# Designing an antibody Fv against a Clostridium HTH cro/C1-type domain-containing protein

The target is an HTH cro/C1-type domain-containing protein from Clostridium.

Target sequence: MNDLECSEFCKIIKCMKKTLWLWEFDRIIPHPNSIKKICDNFNVKLEYFDYYYKWYFSDYEKAFLKWKNKNNFSYEECALILNTYASTLSSFVHKKYKPSYEFYMKLKENGIIQN

Starting Fv, numbered sequentially along each chain: VH: EVQLQQSGPELVKPGASVKMSCKASGYTFTKYNMHWVKQKPGQGLEWIGYIIPVRGYTKYNEKFKGKATLTSDKSSSTAYMELSSLTSEDSAVYYCARNHTFDYWGQGTLVTVSA VL: DIVMTQSPATLSVTPGDRVSLSCRASQSVYSSLHWYRQKSHESPRLLIKYASTLESGIPSRFSGSGSGSDFTLSINSVEPEDVGVYYCQNTFRYPYTFGSGTKLEIK

Co-folded model of the target and the binder:
């Protein structure tokens, strides 16, 4: 894990990270597309702000499917464990909708996603 | 009509164990998780854990690991909780409750631990 | 653990009053918050699920609002049968935690 180098851009990025961190405490999570634009513009890794953003732009269903298959769970069993609906999980796996930070946290709380 | 019928009151000595039951009717027992909740006299509610009967998957509140053991019997649609090494702090009413929304509750099982 | 703080601890009202019960979470629980009423010598009963969804069979005078960390249960016109202790519960993050309760009494 490398810190940003001490330059004017590094100072700006560190300030932006602190601002975003305060947004997380206030439960206002910036949309991933906005974070991606910032990261592309300043050549900063997505995970500098939060691993949610790195995961969001990855094959995000893989960790869930690996966990589900390792335990031989049905979608109904996964839904009970994750406190959600089997249809929601099916839609997530088939990429019908983009995953929220709330859903990411559910996966993280159950050890399905690790940094 | 969904019903959760719990076993009768227990008067036990310190150091003993007790096993109580929660018999479900009016729905498919294996479709929902079953939670257990503790309520000391005149006090609030404390979550113990849940079981998913289809495979016996359990999740415990860390405070109750080693104290409570959750099991179930699919053929009789019955969930069980065993409390071990009883002390006066275990004197309470214990409820079973269905689903992640706790939409149906049993009538409670009173456990009294008395020297 | 997420601490659920309920206020007031006791609320004494006259039938017909509009009342509001507060529940505050120490961290965001998003909308994974439920409300229960426990009458004397009875088990709890689900009133509101997911912060604002009225459970089937619960009178429409009950409503819930809020998200994140601040939640309110409202009773539009209190009836004598509403006496009891009201609990909120976090089901977002383990362990699932209940508030300390608000006791509703009729004068």
């Amino acid at each position: 894990m490398n810190d940003l180098e001490c330059s004017e851009f590094c100072k700006i990025i560190k300030c932006m990270k602190k601002t975003l961190w305060l947004w997380e405490f206030d439960r206002i999570i910036p949309h991933p597309n906005s974070i991606k634009k910032i990261c592309d513009n300043f050549n900063v890794k997505l995970e500098y702000f939060d691993y949610y953003y790195k995961w969001y732009f990855s094959d995000y269903e893989k960790a869930f499917l690996k966990w589900k298959n390792k335990n031989n769970f049905s979608y109904e069993e996964c839904a009970l464990i994750l406190n959600t609906y089997a249809s929601t999980l099916s839609s997530f796996v088939h990429k019908k909708y983009k995953p929220s930070y709330e859903f990411y946290m559910k996966l993280k709380e159950n050890g399905i996603i690790q940094n | 009509e969904v019903q959760l019928q719990q076993s009768g009151p227990e008067l036990v000595k310190p150091g003993a164990s007790v096993k109580m039951s929660c018999k479900a009717s009016g729905y498919t027992f294996t479709k929902y998780n079953m939670h257990w909740v503790k309520q000391k006299p005149g006090q609030g509610l404390e979550w113990i854990g849940y079981i998913i009967p289809v495979r016996g998957y359990t999740k415990y509140n860390e405070k109750f690991k080693g104290k409570a053991t959750l099991t179930s019997d699919k053929s009789s649609s019955t969930a069980y909780m065993e409390l071990s090494s009883l002390t006066s702090e275990d004197s309470a009413v214990y409820y079973c409750a269905r689903n992640h929304t706790f939409d149906y509750w049993g009538q409670g099982t009173l456990v009294t631990v008395s020297a | 653990d997420i601490v659920m703080t309920q206020s007031p601890a006791t609320l004494s009202v006259t039938p017909g009053d509009r009342v509001s019960l507060s529940c505050r979470a120490s961290q965001s629980v998003y909308s994974s918050l439920h409300w229960y009423r426990q009458k004397s010598h009875e088990s709890p009963r689900l009133l509101i699920k997911y912060a604002s969804t009225l459970e089937s069979g619960i009178p429409s005078r009950f409503s819930g609002s809020g998200s994140g960390s601040d939640f309110t249960l409202s009773i539009n016109s209190v009836e004598p049968e509403d006496v009891g202790v009201y609990y909120c519960q976090n089901t977002f993050r383990y362990p699932y935690t209940f508030g300390s309760g608000t006791k509703l009494e009729i004068k």

All structures and binding effects described here are computed predictions, not laboratory measurements.

## Variant 1

Q: Heavy-chain Asn33 grazes target Leu80, and light-chain Tyr94 hydrogen-bonds to the backbone of target Ile81. What does heavy-chain Asn33Leu/light-chain Tyr94Phe do?

A: Computed binding goes up, and both mutations are carried forward. Phe94, which has no hydroxyl, rests against target Glu109 and hydrogen-bonds to it through its own backbone. Further hydrogen bonds link heavy-chain Arg55 and His100 to the target backbone at Asn71 and Leu80, respectively. Light-chain Tyr50 gains one to target Asn83, while light-chain Thr91 loses its backbone bond there. The Fv may be settling differently, but neither mutation can be credited alone.

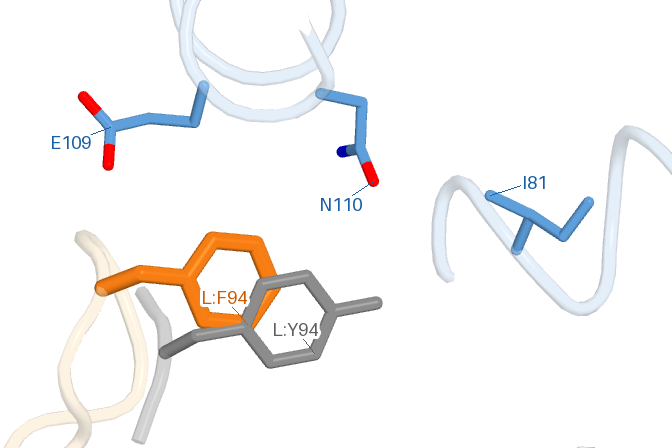
Light-chain Tyr94Phe with target Ile81, Glu109 and Asn110, showing the old side chain in gray, the new in orange and target residues in blue. Only one of the repeated predictions is pictured each time, with dashes for its possible hydrogen bonds; the description keeps to bonds found in a majority of the models.

## Variant 2

Q: Heavy-chain Tyr57 touches target Ile81, while heavy-chain His100 contacts target Asn83 and hydrogen-bonds to the backbone of target Leu80. How does Tyr57Ser/His100Tyr fare?

A: Predicted affinity is far lower, and the complex cannot be modelled reliably. Serine may leave a hydrophobic patch uncovered, or tyrosine may be too large to reproduce the histidine's hydrogen bond.

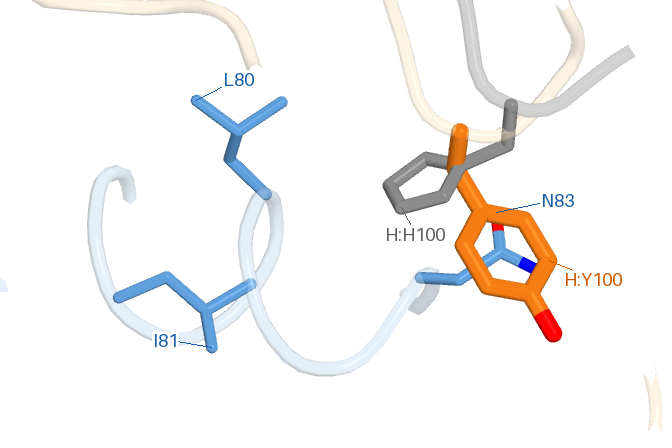
Heavy-chain His100Tyr with target Leu80, Ile81 and Asn83.

## Variant 3

Q: Heavy-chain Ile52 lies against target Leu80 and Ile81, and light-chain Tyr30 against target Tyr101 and Glu102. What follows from Ile52Trp/Tyr30Leu?

A: Computed binding is about the same, so neither mutation is kept. Trp52 additionally reaches target Phe73 and Glu77, whereas Leu30 retains only target Glu102. Heavy-chain Arg55 loses its packing against target Glu77, and light-chain Arg93 comes close to the like charge of target Lys108. Gains and losses may cancel.

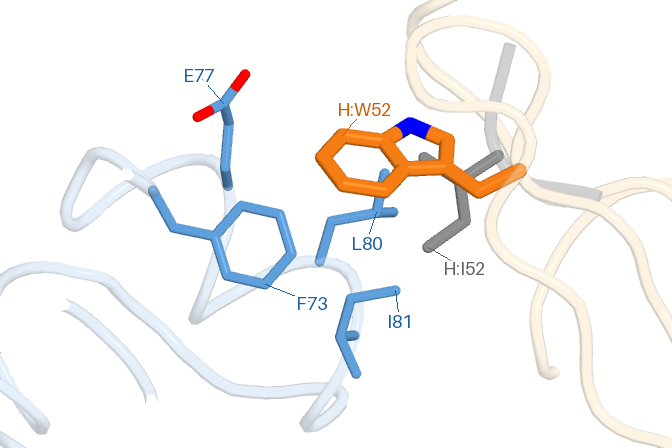
Heavy-chain Ile52Trp with target Phe73, Glu77, Leu80 and Ile81.

## Variant 4

Q: Light-chain Tyr30 contacts target Tyr101 and Glu102. Light-chain Arg93 lies along target Met105 and Glu109, forming a salt bridge with the latter. What is the effect of Tyr30Phe/Arg93Lys?

A: Predicted affinity hardly moves, and the best design so far stands. Phe30 keeps the ring's contacts and adds target Arg27. Lys93 still touches target Glu109 but loses the salt bridge and the methionine contact, which could offset any benefit from Phe30.

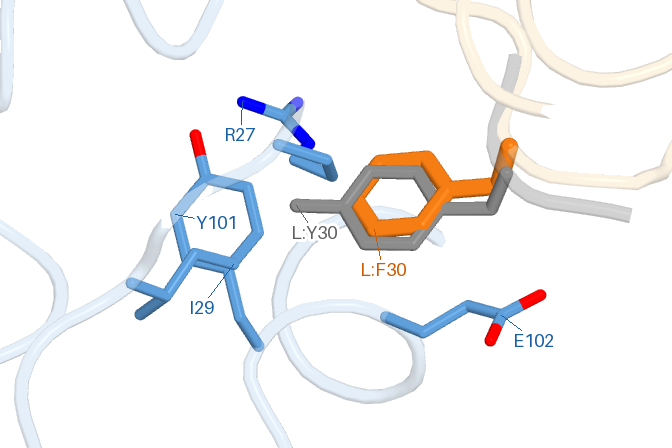
Light-chain Tyr30Phe with target Arg27, Ile29, Tyr101 and Glu102.

## Variant 5

Q: Heavy-chain Tyr32 only brushes target Leu80, while light-chain Tyr30 sits on target Tyr101 and Glu102. What happens with Tyr32His/Tyr30Phe?

A: The calculation favors this pair, and it becomes the best design so far. Phe30 adds a contact with target Ile29, His32 stays peripheral, and heavy-chain Arg55 loses its bond to the backbone of target Asn71. A less polar ring plausibly suits the isoleucine, although Phe30 brings no net gain in variant 4 and His32 may also contribute.

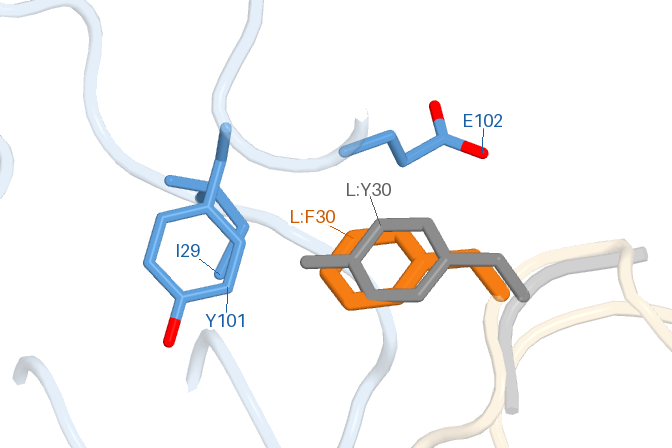
Light-chain Tyr30Phe with target Ile29, Tyr101 and Glu102.

## Variant 6

Q: Heavy-chain Arg55 meets the target through a salt bridge to Glu77, packing against Phe73 and a hydrogen bond to the Asn72 backbone. Light-chain Arg93 touches target Met105 and pairs with target Glu109. How does Arg55Tyr/Arg93Leu compare?

A: Computed binding falls steeply, with no dependable placement of the Fv. Removing two positive charges that face glutamates is a possible cause, as is a poor fit for the rigid ring at heavy-chain position 55.

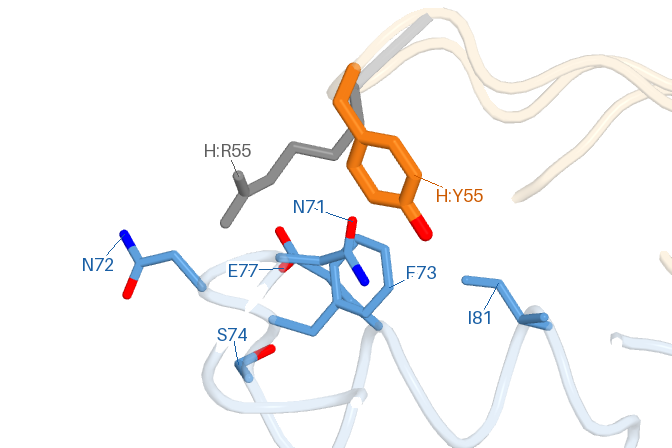
Heavy-chain Arg55Tyr with target Asn72, Phe73, Glu77 and their neighbours.

## Variant 7

Q: Light-chain Phe30 covers target Ile29, Tyr101 and Glu102, and light-chain Phe92 covers target Glu102 and Met105. What comes of Phe30Gly/Phe92Ser?

A: The pair is strongly disfavored by the calculation. Gly30 makes no consistent contact, and Ser92 merely skims target Glu102 and Glu109. The two rings probably bury a stretch of target helix that such small residues cannot cover.

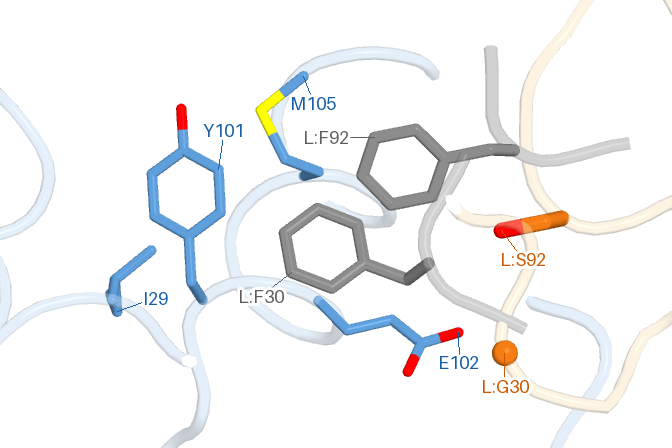
Light-chain Phe30Gly/Phe92Ser with target Ile29, Tyr101, Glu102 and Met105.

## Variant 8

Q: Light-chain Arg93 and Phe94 both lean on target Glu109, adding a salt bridge and a backbone hydrogen bond, respectively. Arg93 also touches target Met105. Where does Arg93Leu/Phe94Ser lead?

A: Predicted affinity is essentially unchanged, and the mutations are set aside. Leu93 rests against target Glu109, and Ser94 hydrogen-bonds to it. Heavy-chain Lys59 trades its bond to that glutamate's backbone for a salt bridge and also bonds to target Asn110, while light-chain Phe92 reaches target Lys106. The replacement salt bridge may compensate for the lost one.

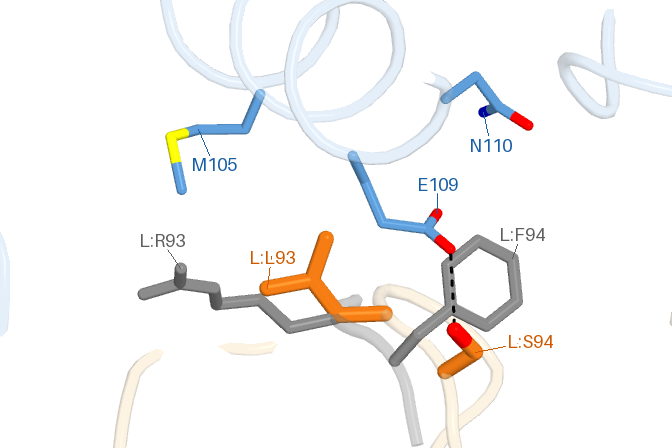
Light-chain Arg93Leu/Phe94Ser with target Met105, Glu109 and Asn110.

## Variant 9

Q: Heavy-chain Tyr57 contacts target Ile81, and light-chain Ser31 just reaches target Glu102. What does Tyr57Trp/Ser31His do?

A: Computed binding stays about level, so the pair is not adopted. Trp57 spreads across target Trp67, Phe73 and Ile81, and heavy-chain Arg55 regains its bond to the backbone of target Asn71. His31 finds no lasting partner. The larger ring seems tolerated, but the contacts do not explain why it brings no net gain.

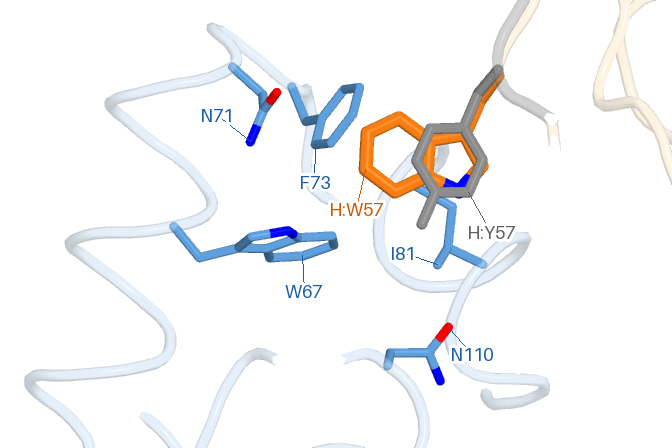
Heavy-chain Tyr57Trp with target Trp67, Asn71, Phe73, Ile81 and Asn110.

## Variant 10

Q: Heavy-chain Val54 touches target Glu77. Heavy-chain Arg55 forms a salt bridge with it and also engages target Asn72 and Phe73. How does Val54His/Arg55Leu turn out?

A: There is little change in predicted affinity, and the best design so far remains. Leu55 lies against target Phe73, Glu77 and Ile81, while His54 hydrogen-bonds to the glutamate. Extra hydrophobic contact and a new polar partner may make up for the arginine's salt bridge and hydrogen bond.

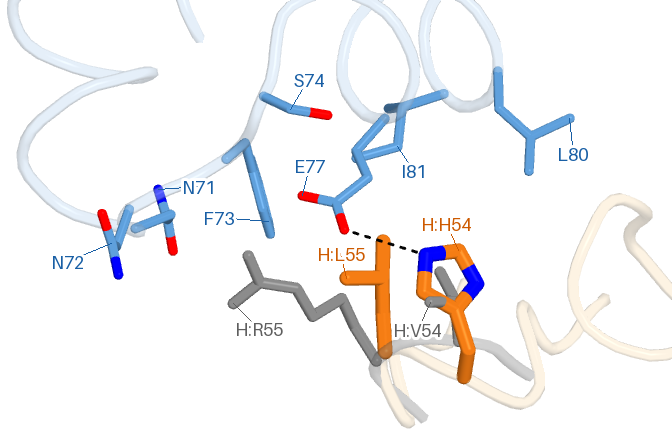
Heavy-chain Val54His/Arg55Leu with target Asn72, Phe73, Glu77, Ile81 and nearby residues.

## Variant 11

Q: Heavy-chain Leu33 has marginal contact with target Leu80, while heavy-chain Arg55 engages target Asn72, Phe73 and Glu77. What about Leu33Ile/Arg55Phe?

A: Computed binding goes down. Ile33 remains marginal, and Phe55 touches target Phe73, Glu77 and Ile81 without the arginine's polar bonds. Heavy-chain Val54 also loses contact with the glutamate. Unlike in variant 10, that acid receives no substitute hydrogen bond, which may explain the difference, though Ile33 could share the responsibility.

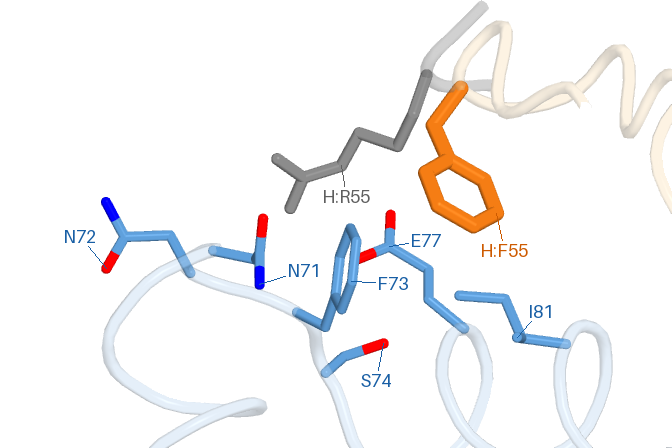
Heavy-chain Arg55Phe with target Asn72, Phe73, Glu77, Ile81 and their neighbours.

## Variant 12

Q: Heavy-chain Leu33 grazes target Leu80, and light-chain Ser31 grazes target Glu102. What results from Leu33Phe/Ser31Asp?

A: Predicted affinity is much lower, and no trustworthy bound structure emerges. Asp31 might repel target Glu102, or Phe33 might crowd the neighbouring binder loops. The faint original contacts do not account for so large a drop.

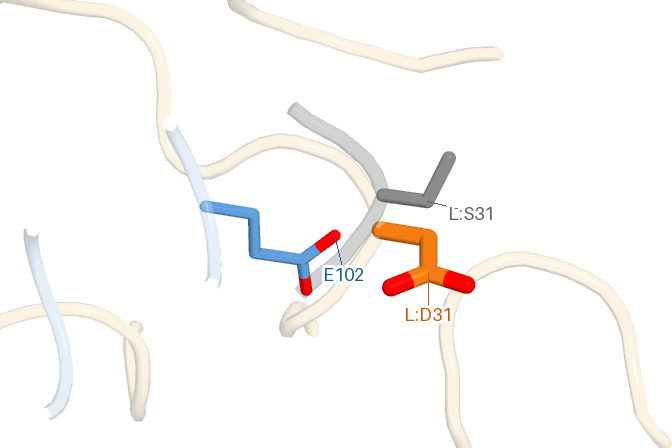
Light-chain Ser31Asp with target Glu102.

## Variant 13

Q: Light-chain Phe30 meets target Ile29, Tyr101 and Glu102, and light-chain Arg93 meets target Met105 and Glu109. How does Phe30Tyr/Arg93Ser fare?

A: The calculation disfavors it. The restored Tyr30 misses target Ile29. Ser93 hydrogen-bonds to target Glu109 but supplies neither the arginine's packing nor its charge. Reduced surface coverage at either position is a plausible cause.

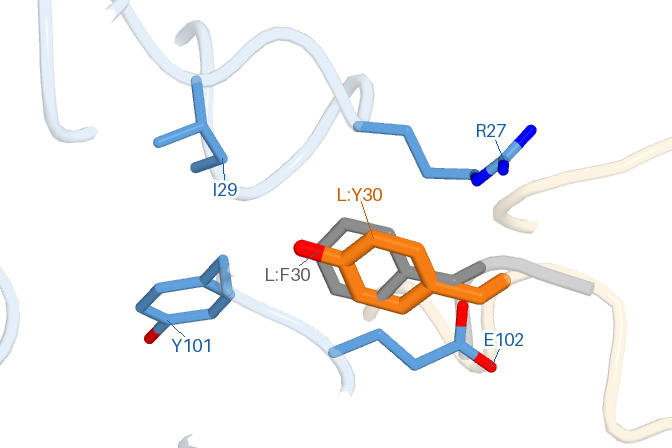
Light-chain Phe30Tyr with target Arg27, Ile29, Tyr101 and Glu102.

## Variant 14

Q: Light-chain Phe92 rests on target Glu102 and Met105, and light-chain Arg93 on target Met105 and Glu109. What is the effect of Phe92Leu/Arg93Asn?

A: Predicted affinity is lower. Leu92 keeps only target Glu102, while Asn93 touches and hydrogen-bonds to target Glu109. Light-chain Ser32 gains a bond to target Glu102, and heavy-chain Lys59 loses its bond to the target backbone. Neither new residue reaches target Met105, which may be costly alongside the lost salt bridge.

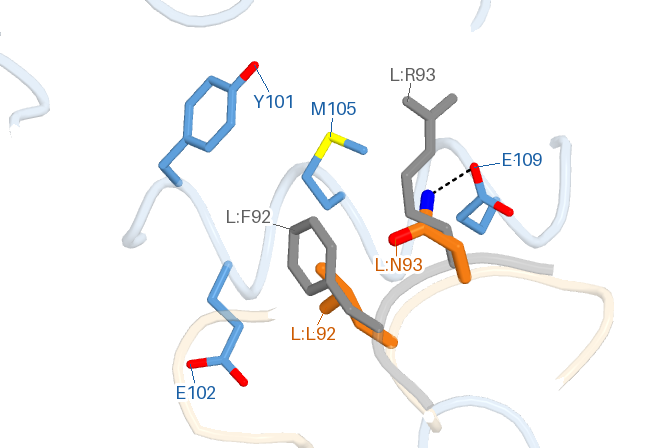
Light-chain Phe92Leu/Arg93Asn with target Tyr101, Glu102, Met105 and Glu109.

## Variant 15

Q: Light-chain Phe30 contacts target Ile29, Tyr101 and Glu102, while light-chain Arg93 spans target Met105 and Glu109. What happens with Phe30Gly/Arg93Gly?

A: Computed binding drops. Gly30 scarcely reaches target Arg27, Gly93 only brushes target Glu109, and light-chain Phe92 loses target Glu102. Missing side chains and looser loops may both contribute. The decline is smaller than in variant 7, which shares Gly30, suggesting that Phe92 matters more than Arg93.

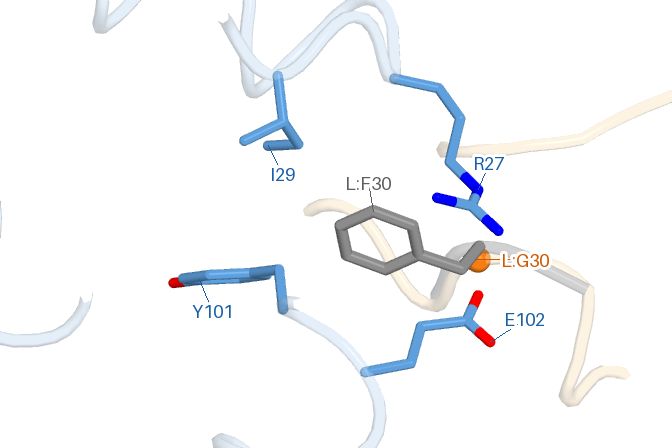
Light-chain Phe30Gly with target Arg27, Ile29, Tyr101 and Glu102.

## Variant 16

Q: Heavy-chain Arg55 pairs with target Glu77 and contacts target Asn72 and Phe73. Light-chain Arg93 pairs with target Glu109 and contacts target Met105. How does Arg55Lys/Arg93His compare?

A: Predicted affinity is higher, and both mutations are kept. Lys55 gives up target Phe73 but preserves the salt bridge and the bond to the backbone of target Asn72. His93 lies against target Glu109 and hydrogen-bonds to it. Light-chain Phe30 exchanges target Ile29 for Met105, light-chain Phe92 adds target Lys106, and heavy-chain Lys59 loses its bond to the target backbone. The smaller side chains may let the rings settle onto the helix while both glutamates keep polar partners, though the two effects cannot be separated.

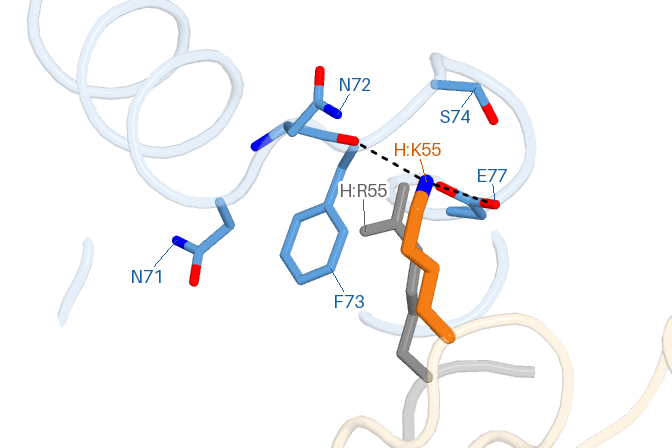
Heavy-chain Arg55Lys with target Asn71, Asn72, Phe73, Ser74 and Glu77.

## What the predictions favor

Variant 16 is the best design overall, with far higher predicted affinity than the start. It carries heavy-chain Tyr32His/Asn33Leu/Arg55Lys and light-chain Tyr30Phe/Arg93His/Tyr94Phe.

Final Fv: VH: EVQLQQSGPELVKPGASVKMSCKASGYTFTKHLMHWVKQKPGQGLEWIGYIIPVKGYTKYNEKFKGKATLTSDKSSSTAYMELSSLTSEDSAVYYCARNHTFDYWGQGTLVTVSA VL: DIVMTQSPATLSVTPGDRVSLSCRASQSVFSSLHWYRQKSHESPRLLIKYASTLESGIPSRFSGSGSGSDFTLSINSVEPEDVGVYYCQNTFHFPYTFGSGTKLEIK

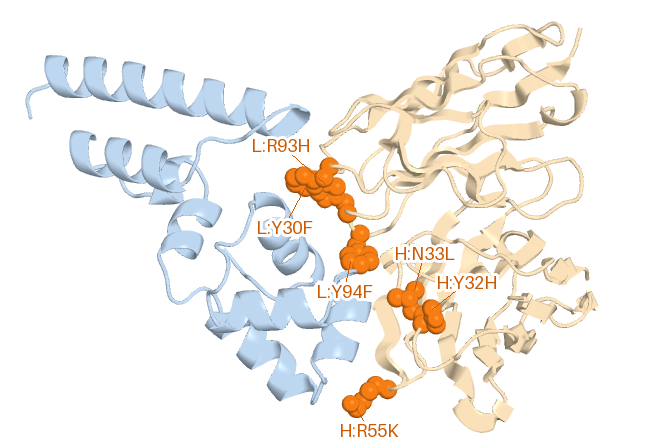
The final complex, with the target in pale blue, the binder in pale orange and side chains that differ from the start as orange spheres.

Because every variant pairs two mutations, preferences at single positions are inferences. On the heavy chain, the predictions favor hydrophobic side chains at 52 and 57 over target Phe73, Leu80 and Ile81, with no evident advantage for tryptophan. They also favor a polar partner for target Glu77, such as Lys55, and keeping His100 beside target Leu80 and Asn83.

On the light chain, they favor phenylalanines at 30 and 92 along the target helix from Tyr101 to Glu109. Positions 93 and 94 do best when they combine packing with hydrogen bonds to target Glu109, where a salt bridge appears optional.

The calculations discourage very small residues at light-chain 30, shrinking light-chain Phe92, aromatic rings at heavy-chain 55, and combining heavy-chain Phe33 with an acidic light-chain residue 31.